Mutating a nanobody against Roseburia adenosylcobinamide kinase

A lone tryptophan marks this site on adenosylcobinamide kinase from Roseburia, sitting near a loop methionine and a helix rich in charged residues. All structures and binding changes described here are computational predictions, and none has been confirmed by measurement.

Target: MEGRLELVIGGRAQGKSAYVKKKYPNAVCLDEKDLTEDGRLPVGDQTQDIILWDHFHLCVRNWQQAGMTMDEMQDRIEAICRACRHLVIISDEVGNGIVPLQKGDRVYRDLVGNLLIGIASKAERVDRIICQIPQQIK

Starting nanobody: DVQLVESGGGVVQPGGSLRLSCVASGYTVSYNSNGWYRQAPGKEREKVAHILITGRTDYADSAKGRFTISRDESKNTVYLQMNSLRPEDTAAYYCRAANALKSKVYWGQGTLVTVSS

A model of the two together, with the target as the first chain:
Amino acid sequence: MEGRLELVIGGRAQGKSAYVKKKYPNAVCLDEKDLTEDGRLPVGDQTQDIILWDHFHLCVRNWQQAGMTMDEMQDRIEAICRACRHLVIISDEVGNGIVPLQKGDRVYRDLVGNLLIGIASKAERVDRIICQIPQQIK
Amino acid sequence: DVQLVESGGGVVQPGGSLRLSCVASGYTVSYNSNGWYRQAPGKEREKVAHILITGRTDYADSAKGRFTISRDESKNTVYLQMNSLRPEDTAAYYCRAANALKSKVYWGQGTLVTVSS
Repeated sequence: MEGRLELVIGGRAQGKSAYVKKKYPNAVCLDEKDLTEDGRLPVGDQTQDIILWDHFHLCVRNWQQAGMTMDEMQDRIEAICRACRHLVIISDEVGNGIVPLQKGDRVYRDLVGNLLIGIASKAERVDRIICQIPQQIK
Repeated sequence: DVQLVESGGGVVQPGGSLRLSCVASGYTVSYNSNGWYRQAPGKEREKVAHILITGRTDYADSAKGRFTISRDESKNTVYLQMNSLRPEDTAAYYCRAANALKSKVYWGQGTLVTVSS
């Protein structure tokens, strides 16, 4: 029916990946470079492994630059969530209150924010990492 | 190499029907989001329909109730069934594939649909 979904967010260089890897040392790591390889997931459809989806915000940037639409992005995220018994999504917070001057940068910021809102609503746990210190916010 | 080859366009009277086909090579249709877009002369290319990797479909308001997108995995083909055609449906229709894992979007060359009395 459903697996576990966790979301780990925070500013750049706050130790998000290190925190999650220490918590789940045997997890299989999937990042934006792995998602661009061969058009296939690097793990099987049914996996018992804990999957770390690192650099989610960079994956979103790649999707936007390729011209993907919001419904295509949301659907892929949903498919990955359903394929994993335990998925941990790791992302920078792109919307930090500074409004970018360029329209394209604002579109990207809003896109990541909207996707993270959807992920957070489905996640059973959300942590924000500040200087390697986790703060559970869900 | 990924290739998308459309067929099935032509001239039809208002109220008629056409079925567009998009045969894919170099990838598997079920691993990608697929869609049909159209562009009328002097207008921007617009979405007509998507069929997503989960099978969920989404339609532009102008297509809802008249057009149906589907896929056949055994033939690696995506279809657009167009019913109750109107002159404003006249456009070049393009097949699209979006591969989120490669972060790539692919387009076909297009097939022309003309709806005229």

Numbering runs sequentially along each chain, not by an antibody scheme. Initially, the binder's CDR2 lies against target Asp71, Glu72 and Asp75, and CDR1 meets Glu72 and Arg76. CDR3 covers the target's tryptophan, Trp63, along with Leu35 and Met68.

Here's the takeaway for step 1, binder leucine 52 and threonine 54 both to arginine: predicted binding deteriorates sharply. Leu52 rests against target Asp71, Glu72 and Asp75, while Thr54 hydrogen-bonds to Asp75. Arginine complements their charge but may be too bulky here. No reliable pose emerges, so the start remains the working design.

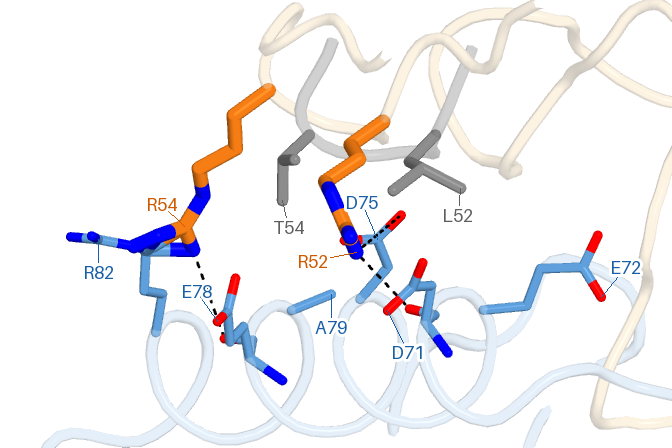
Leucine 52 and threonine 54 to arginine, with old side chains gray, new ones orange, and target residues including Asp71, Glu72 and Asp75 blue. Only one of the repeated predictions is pictured each time, with dashes for its possible hydrogen bonds; the text goes by what most predictions agree on, which may be fewer bonds.

Think of step 2, arginine 56 to histidine with lysine 102 to tyrosine, as a large downgrade to predicted binding. Binder Arg56 only grazes target Asp71 and Asp75, as Lys102 does the stretch around Asp38. Such light contacts don't explain the loss, and the variant's placement is uncertain.

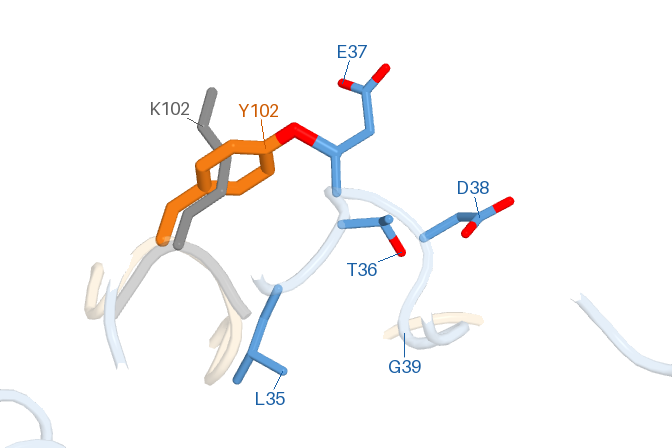
Lysine 102 to tyrosine, beside target Leu35 through Gly39.

With asparagine 99 to alanine and lysine 102 to threonine in step 3, the binder's modelled hold loosens greatly. Both original CDR3 residues merely brush the target near Gly39. Without a dependable new pose, the cause stays open.

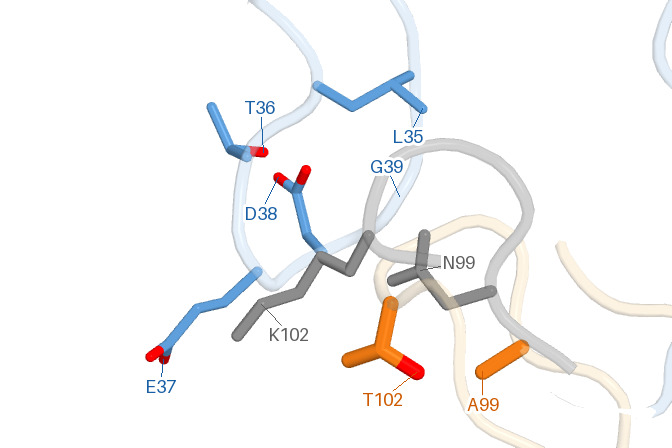
Asparagine 99 to alanine and lysine 102 to threonine, near target Leu35 through Gly39.

Bearing leucine 52 to arginine and threonine 54 to serine, the step 4 binder is expected to bind less strongly. Its pose is unresolved, but the loss is milder than in step 1, which differs only at position 54. A small hydroxyl side chain probably suits target Asp75 better than arginine does there.

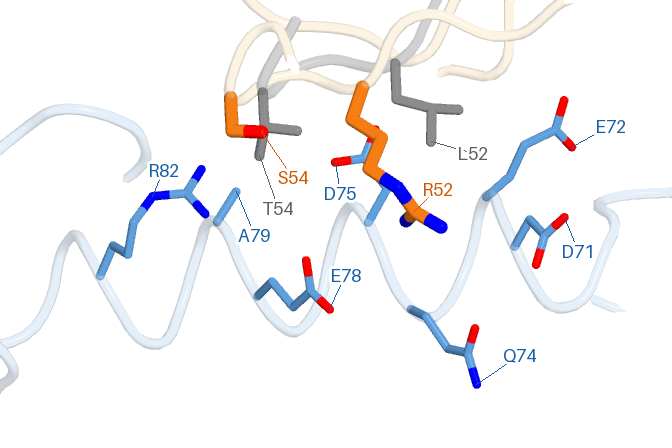
Leucine 52 to arginine and threonine 54 to serine, facing target Asp71, Glu72 and Asp75.

The takeaway for step 5, alanine 100 to serine: predicted binding improves. This CDR3 residue keeps its backbone hydrogen bond to target Trp63 and its packing against Trp63, Met68 and Arg76. It adds a hydrogen bond to Arg76 with little extra bulk, a likely source of the gain. Nearby, binder Leu101 trades packing on target Leu35 and Arg40 for a backbone bond with Gly39, and binder Ser103 bonds to the backbone of target Thr36. Ser100 joins the working design.

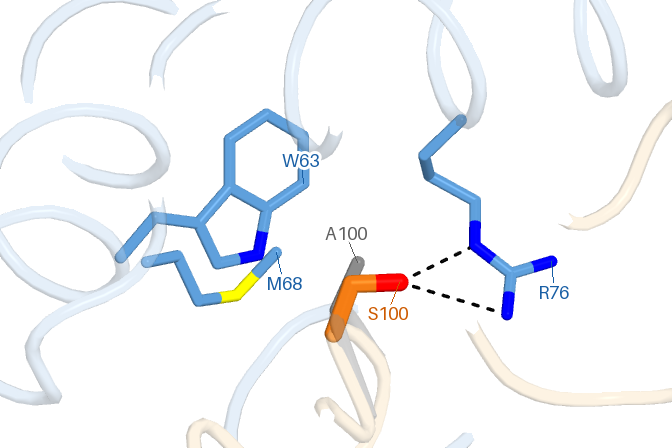
Alanine 100 to serine, among target Trp63, Met68 and Arg76.

Count step 6, serine 33 to asparagine with leucine 101 to phenylalanine, as a major downgrade to computed binding. Binder Ser33 sits against target Glu72, and Leu101 against Leu41 and Arg76. Either larger replacement might crowd its neighbours, though there is no trustworthy pose to check.

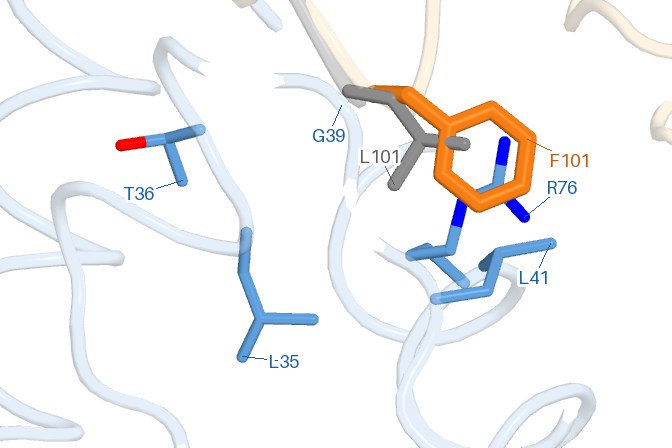
Leucine 101 to phenylalanine, overlaid on the earlier pose near target Leu35, Leu41 and Arg76.

With tyrosine 31 to phenylalanine and histidine 50 to leucine in step 7, the predicted hold loosens drastically, leaving no clear pose. Binder Tyr31 hardly reaches target Arg76, but His50 contacts Thr69 and Glu72 and hydrogen-bonds to Asp71. Leucine's side chain cannot make that bond, which may contribute.

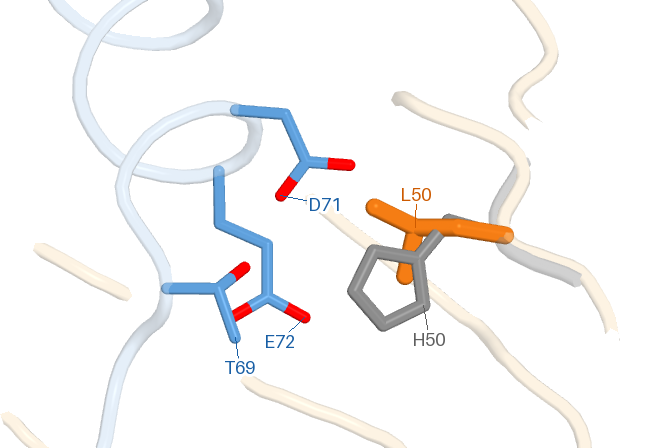
Histidine 50 to leucine, overlaid on the earlier pose beside target Thr69, Asp71 and Glu72.

Carrying leucine 52 and leucine 101 both to valine, the step 8 binder is predicted to bind far less strongly. The shorter valines may fall short of the target surfaces the leucines cover, around Glu72 and Arg76 respectively, although their contacts cannot be assigned.

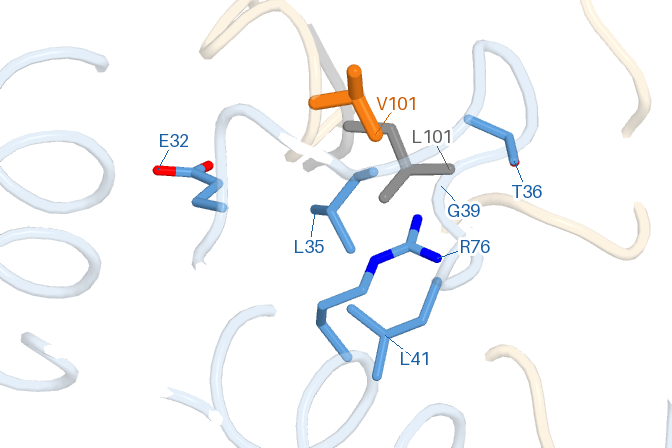
Leucine 101 to valine, near target Leu35, Leu41 and Arg76.

For step 9, threonine 54 to alanine with leucine 101 to aspartate, the takeaway is that modelled binding deteriorates severely. Alanine lacks a hydroxyl to offer target Asp75, and aspartate puts charge where leucine met target Leu41 and Arg76. Either could hurt, and no convincing pose results.

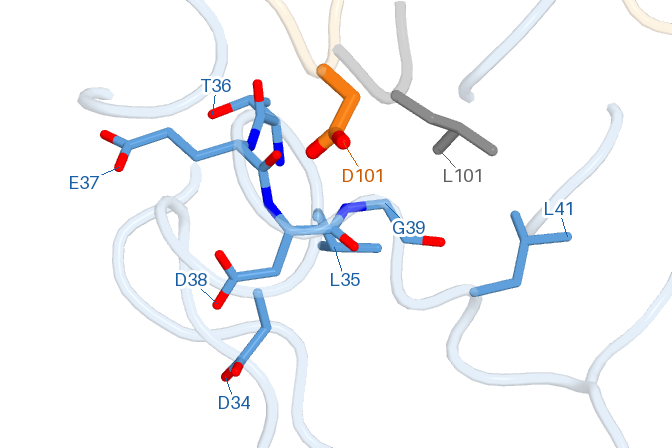
Leucine 101 to aspartate, overlaid on the earlier pose near target Leu35, Asp38 and Leu41.

Think of step 10, arginine 56 to lysine with valine 105 to phenylalanine, as a steep downgrade to expected binding. In the working design, Arg56 now forms salt bridges with target Asp75 and Glu78, while Val105 lies against Gly67 and Met68. Lysine may bridge less well, or the ring may not fit; the pose is too uncertain to tell.

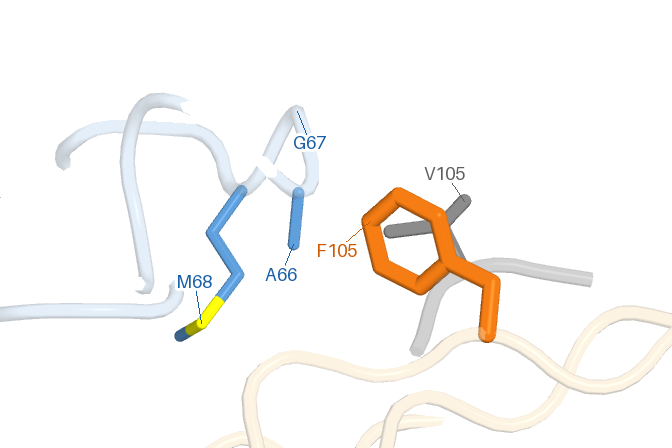
Valine 105 to phenylalanine, beside target Ala66, Gly67 and Met68.

With arginine 96 to phenylalanine and lysine 104 to tyrosine in step 11, the computed hold loosens greatly. Binder Lys104 only skims target Ala66, but Arg96 forms a salt bridge with Glu72 and a hydrogen bond to Gly67's backbone. Phenylalanine can supply neither, plausibly explaining why the variant finds no settled position.

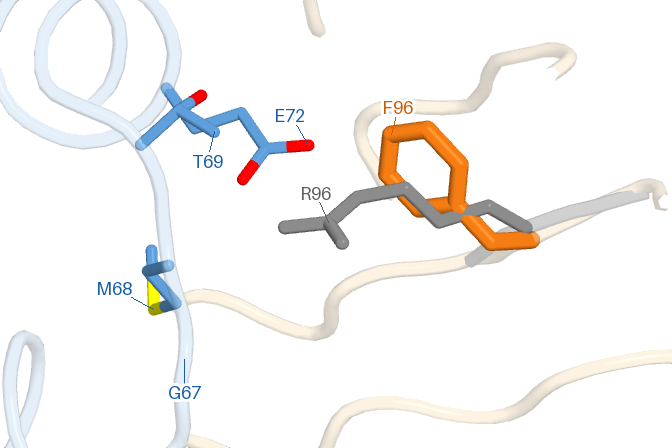
Arginine 96 to phenylalanine, overlaid on the earlier pose near target Gly67 and Glu72.

Bearing leucine 52 and serine 103 both to glycine, the step 12 binder is predicted to bind much less strongly and cannot be placed reliably. Glycine removes the side chains that met the target's acidic helix and Thr36, and may also make both loops floppier.

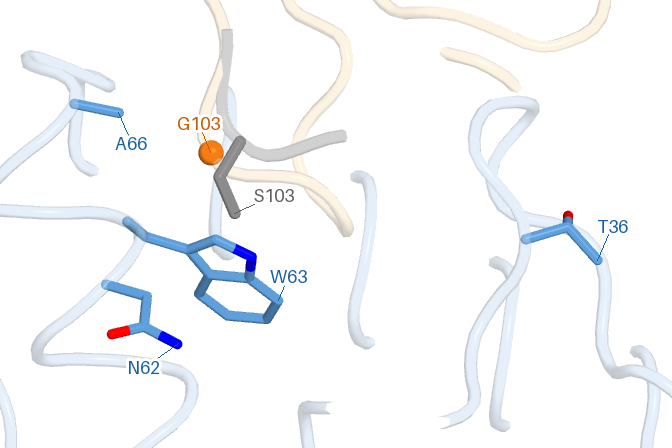
Serine 103 to glycine, near target Thr36, Asn62 and Trp63.

Here's the takeaway for step 13, tyrosine 31 to threonine with serine 103 to tyrosine: predicted binding improves. Binder position 31 stays in light contact with target Arg76. Tyr103 gives up serine's bonds to target Thr36, but hydrogen-bonds to Glu32's backbone and nestles against Thr36, Cys59, Asn62 and Trp63. That broad aromatic contact could explain the gain, though neither mutation is tested alone. Binder Leu101 also regains target Leu35 and shifts its backbone bond from Gly39 to Thr36. Both mutations carry forward.

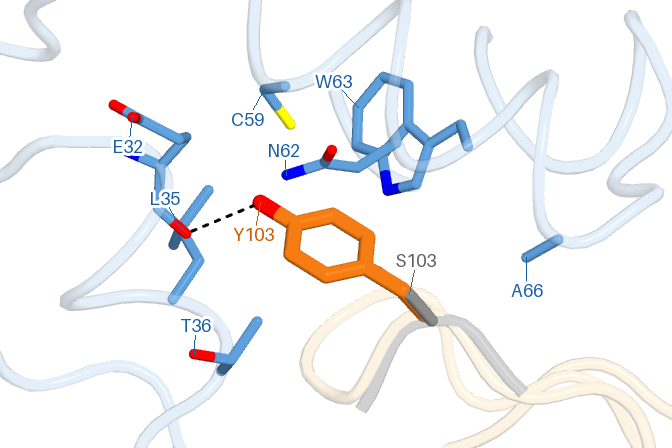
Serine 103 to tyrosine, among target Glu32, Thr36, Cys59, Asn62 and Trp63.

Treat step 14, threonine 57 to leucine with valine 105 to isoleucine, as roughly neutral for predicted binding. Binder position 57 has no lasting target contact either way. The longer Ile105 rests on target Gly67 and Met68, which valine only grazes at this stage, but without clear benefit. Neither mutation is kept.

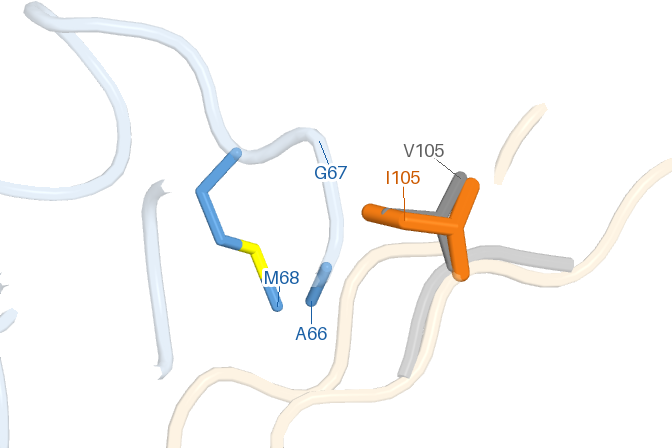
Valine 105 to isoleucine, beside target Ala66, Gly67 and Met68.

With asparagine 99 to leucine and lysine 102 to glutamate in step 15, the modelled hold tightens. Leu99 makes no consistent contact, and Glu102 merely brushes target Thr36 where lysine lay against Gly39. The benefit may be indirect: binder His50 gains a hydrogen bond to target Glu72, binder Ala98 moves from Met68 to Glu72, and Tyr103 adds packing on target Glu32. Both mutations enter the working design.

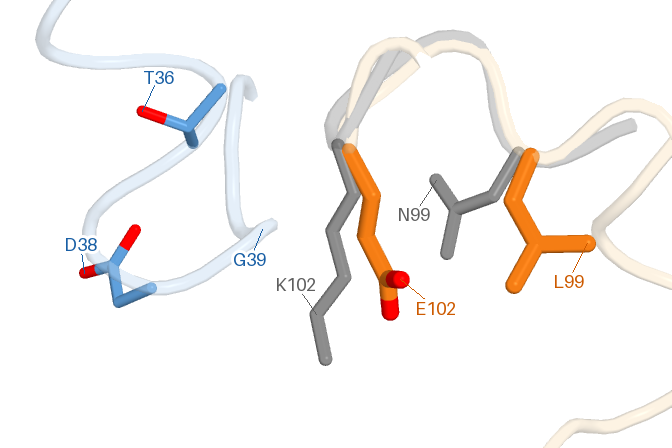
Asparagine 99 to leucine and lysine 102 to glutamate, near target Thr36, Asp38 and Gly39.

Carrying serine 100 to phenylalanine and glutamate 102 to histidine, the step 16 binder is expected to bind less strongly. Phe100 adds contact with target Glu72 and Met73 but loses serine's hydrogen bond to Arg76, while His102 has no regular partner. Binder Thr31 and His50 also lose bonds to Arg76 and Glu72, respectively. The extra packing apparently fails to repay those polar contacts.

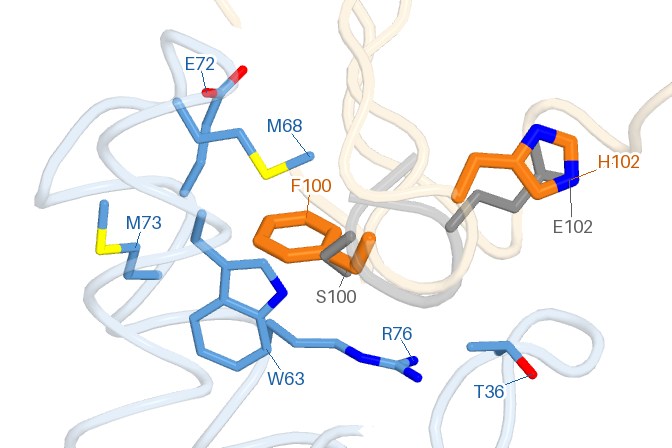
Serine 100 to phenylalanine and glutamate 102 to histidine, with target Thr36, Trp63, Met68 and Arg76.

Think of step 17, leucine 101 to glycine, as a large downgrade to predicted binding. Leucine lies against target Leu35 and Arg76 and shares a backbone hydrogen bond with Thr36, whereas glycine only skims the surface. The contacts gained in step 15 disappear too, suggesting that this leucine both fills space and steadies CDR3.

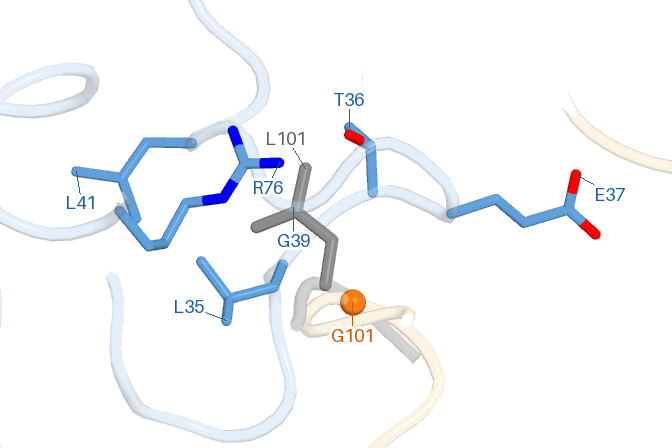
Leucine 101 to glycine, near target Leu35, Thr36 and Arg76.

The best design overall comes from step 15 and is predicted to bind far better than the start, with a confidently modelled interface. Its new residues are Thr31, Leu99, Ser100, Glu102 and Tyr103.

Final nanobody: DVQLVESGGGVVQPGGSLRLSCVASGYTVSTNSNGWYRQAPGKEREKVAHILITGRTDYADSAKGRFTISRDESKNTVYLQMNSLRPEDTAAYYCRAALSLEYKVYWGQGTLVTVSS

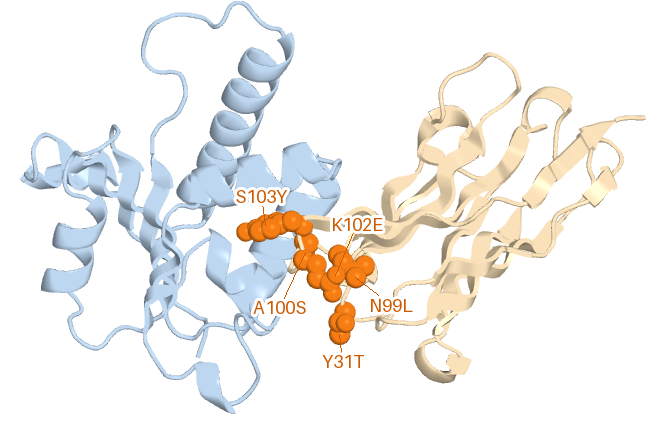
The whole final complex, with the target pale blue, the binder pale orange and side chains that differ from the start as orange spheres.

Around target Trp63, Leu35 and Arg76, the predictions favor a small hydrogen-bonding side chain at binder position 100 and leucine at 101, each supported by a single mutation. They also favor tyrosine at 103 and the peripheral Leu99 and Glu102, on evidence from paired mutations. Against the target's acidic helix, they favor keeping binder His50 and Thr54 for hydrogen bonds, Leu52 for packing, and Arg56 and Arg96 for salt bridges.

The predictions argue against stripping away Leu101's side chain. Less certainly, since those mutations come in pairs, they discourage a bulky ring at 100, replacing Leu52, swapping polar contacts for hydrophobic groups, and putting arginine at 52 or 54 simply because the facing surface is acidic.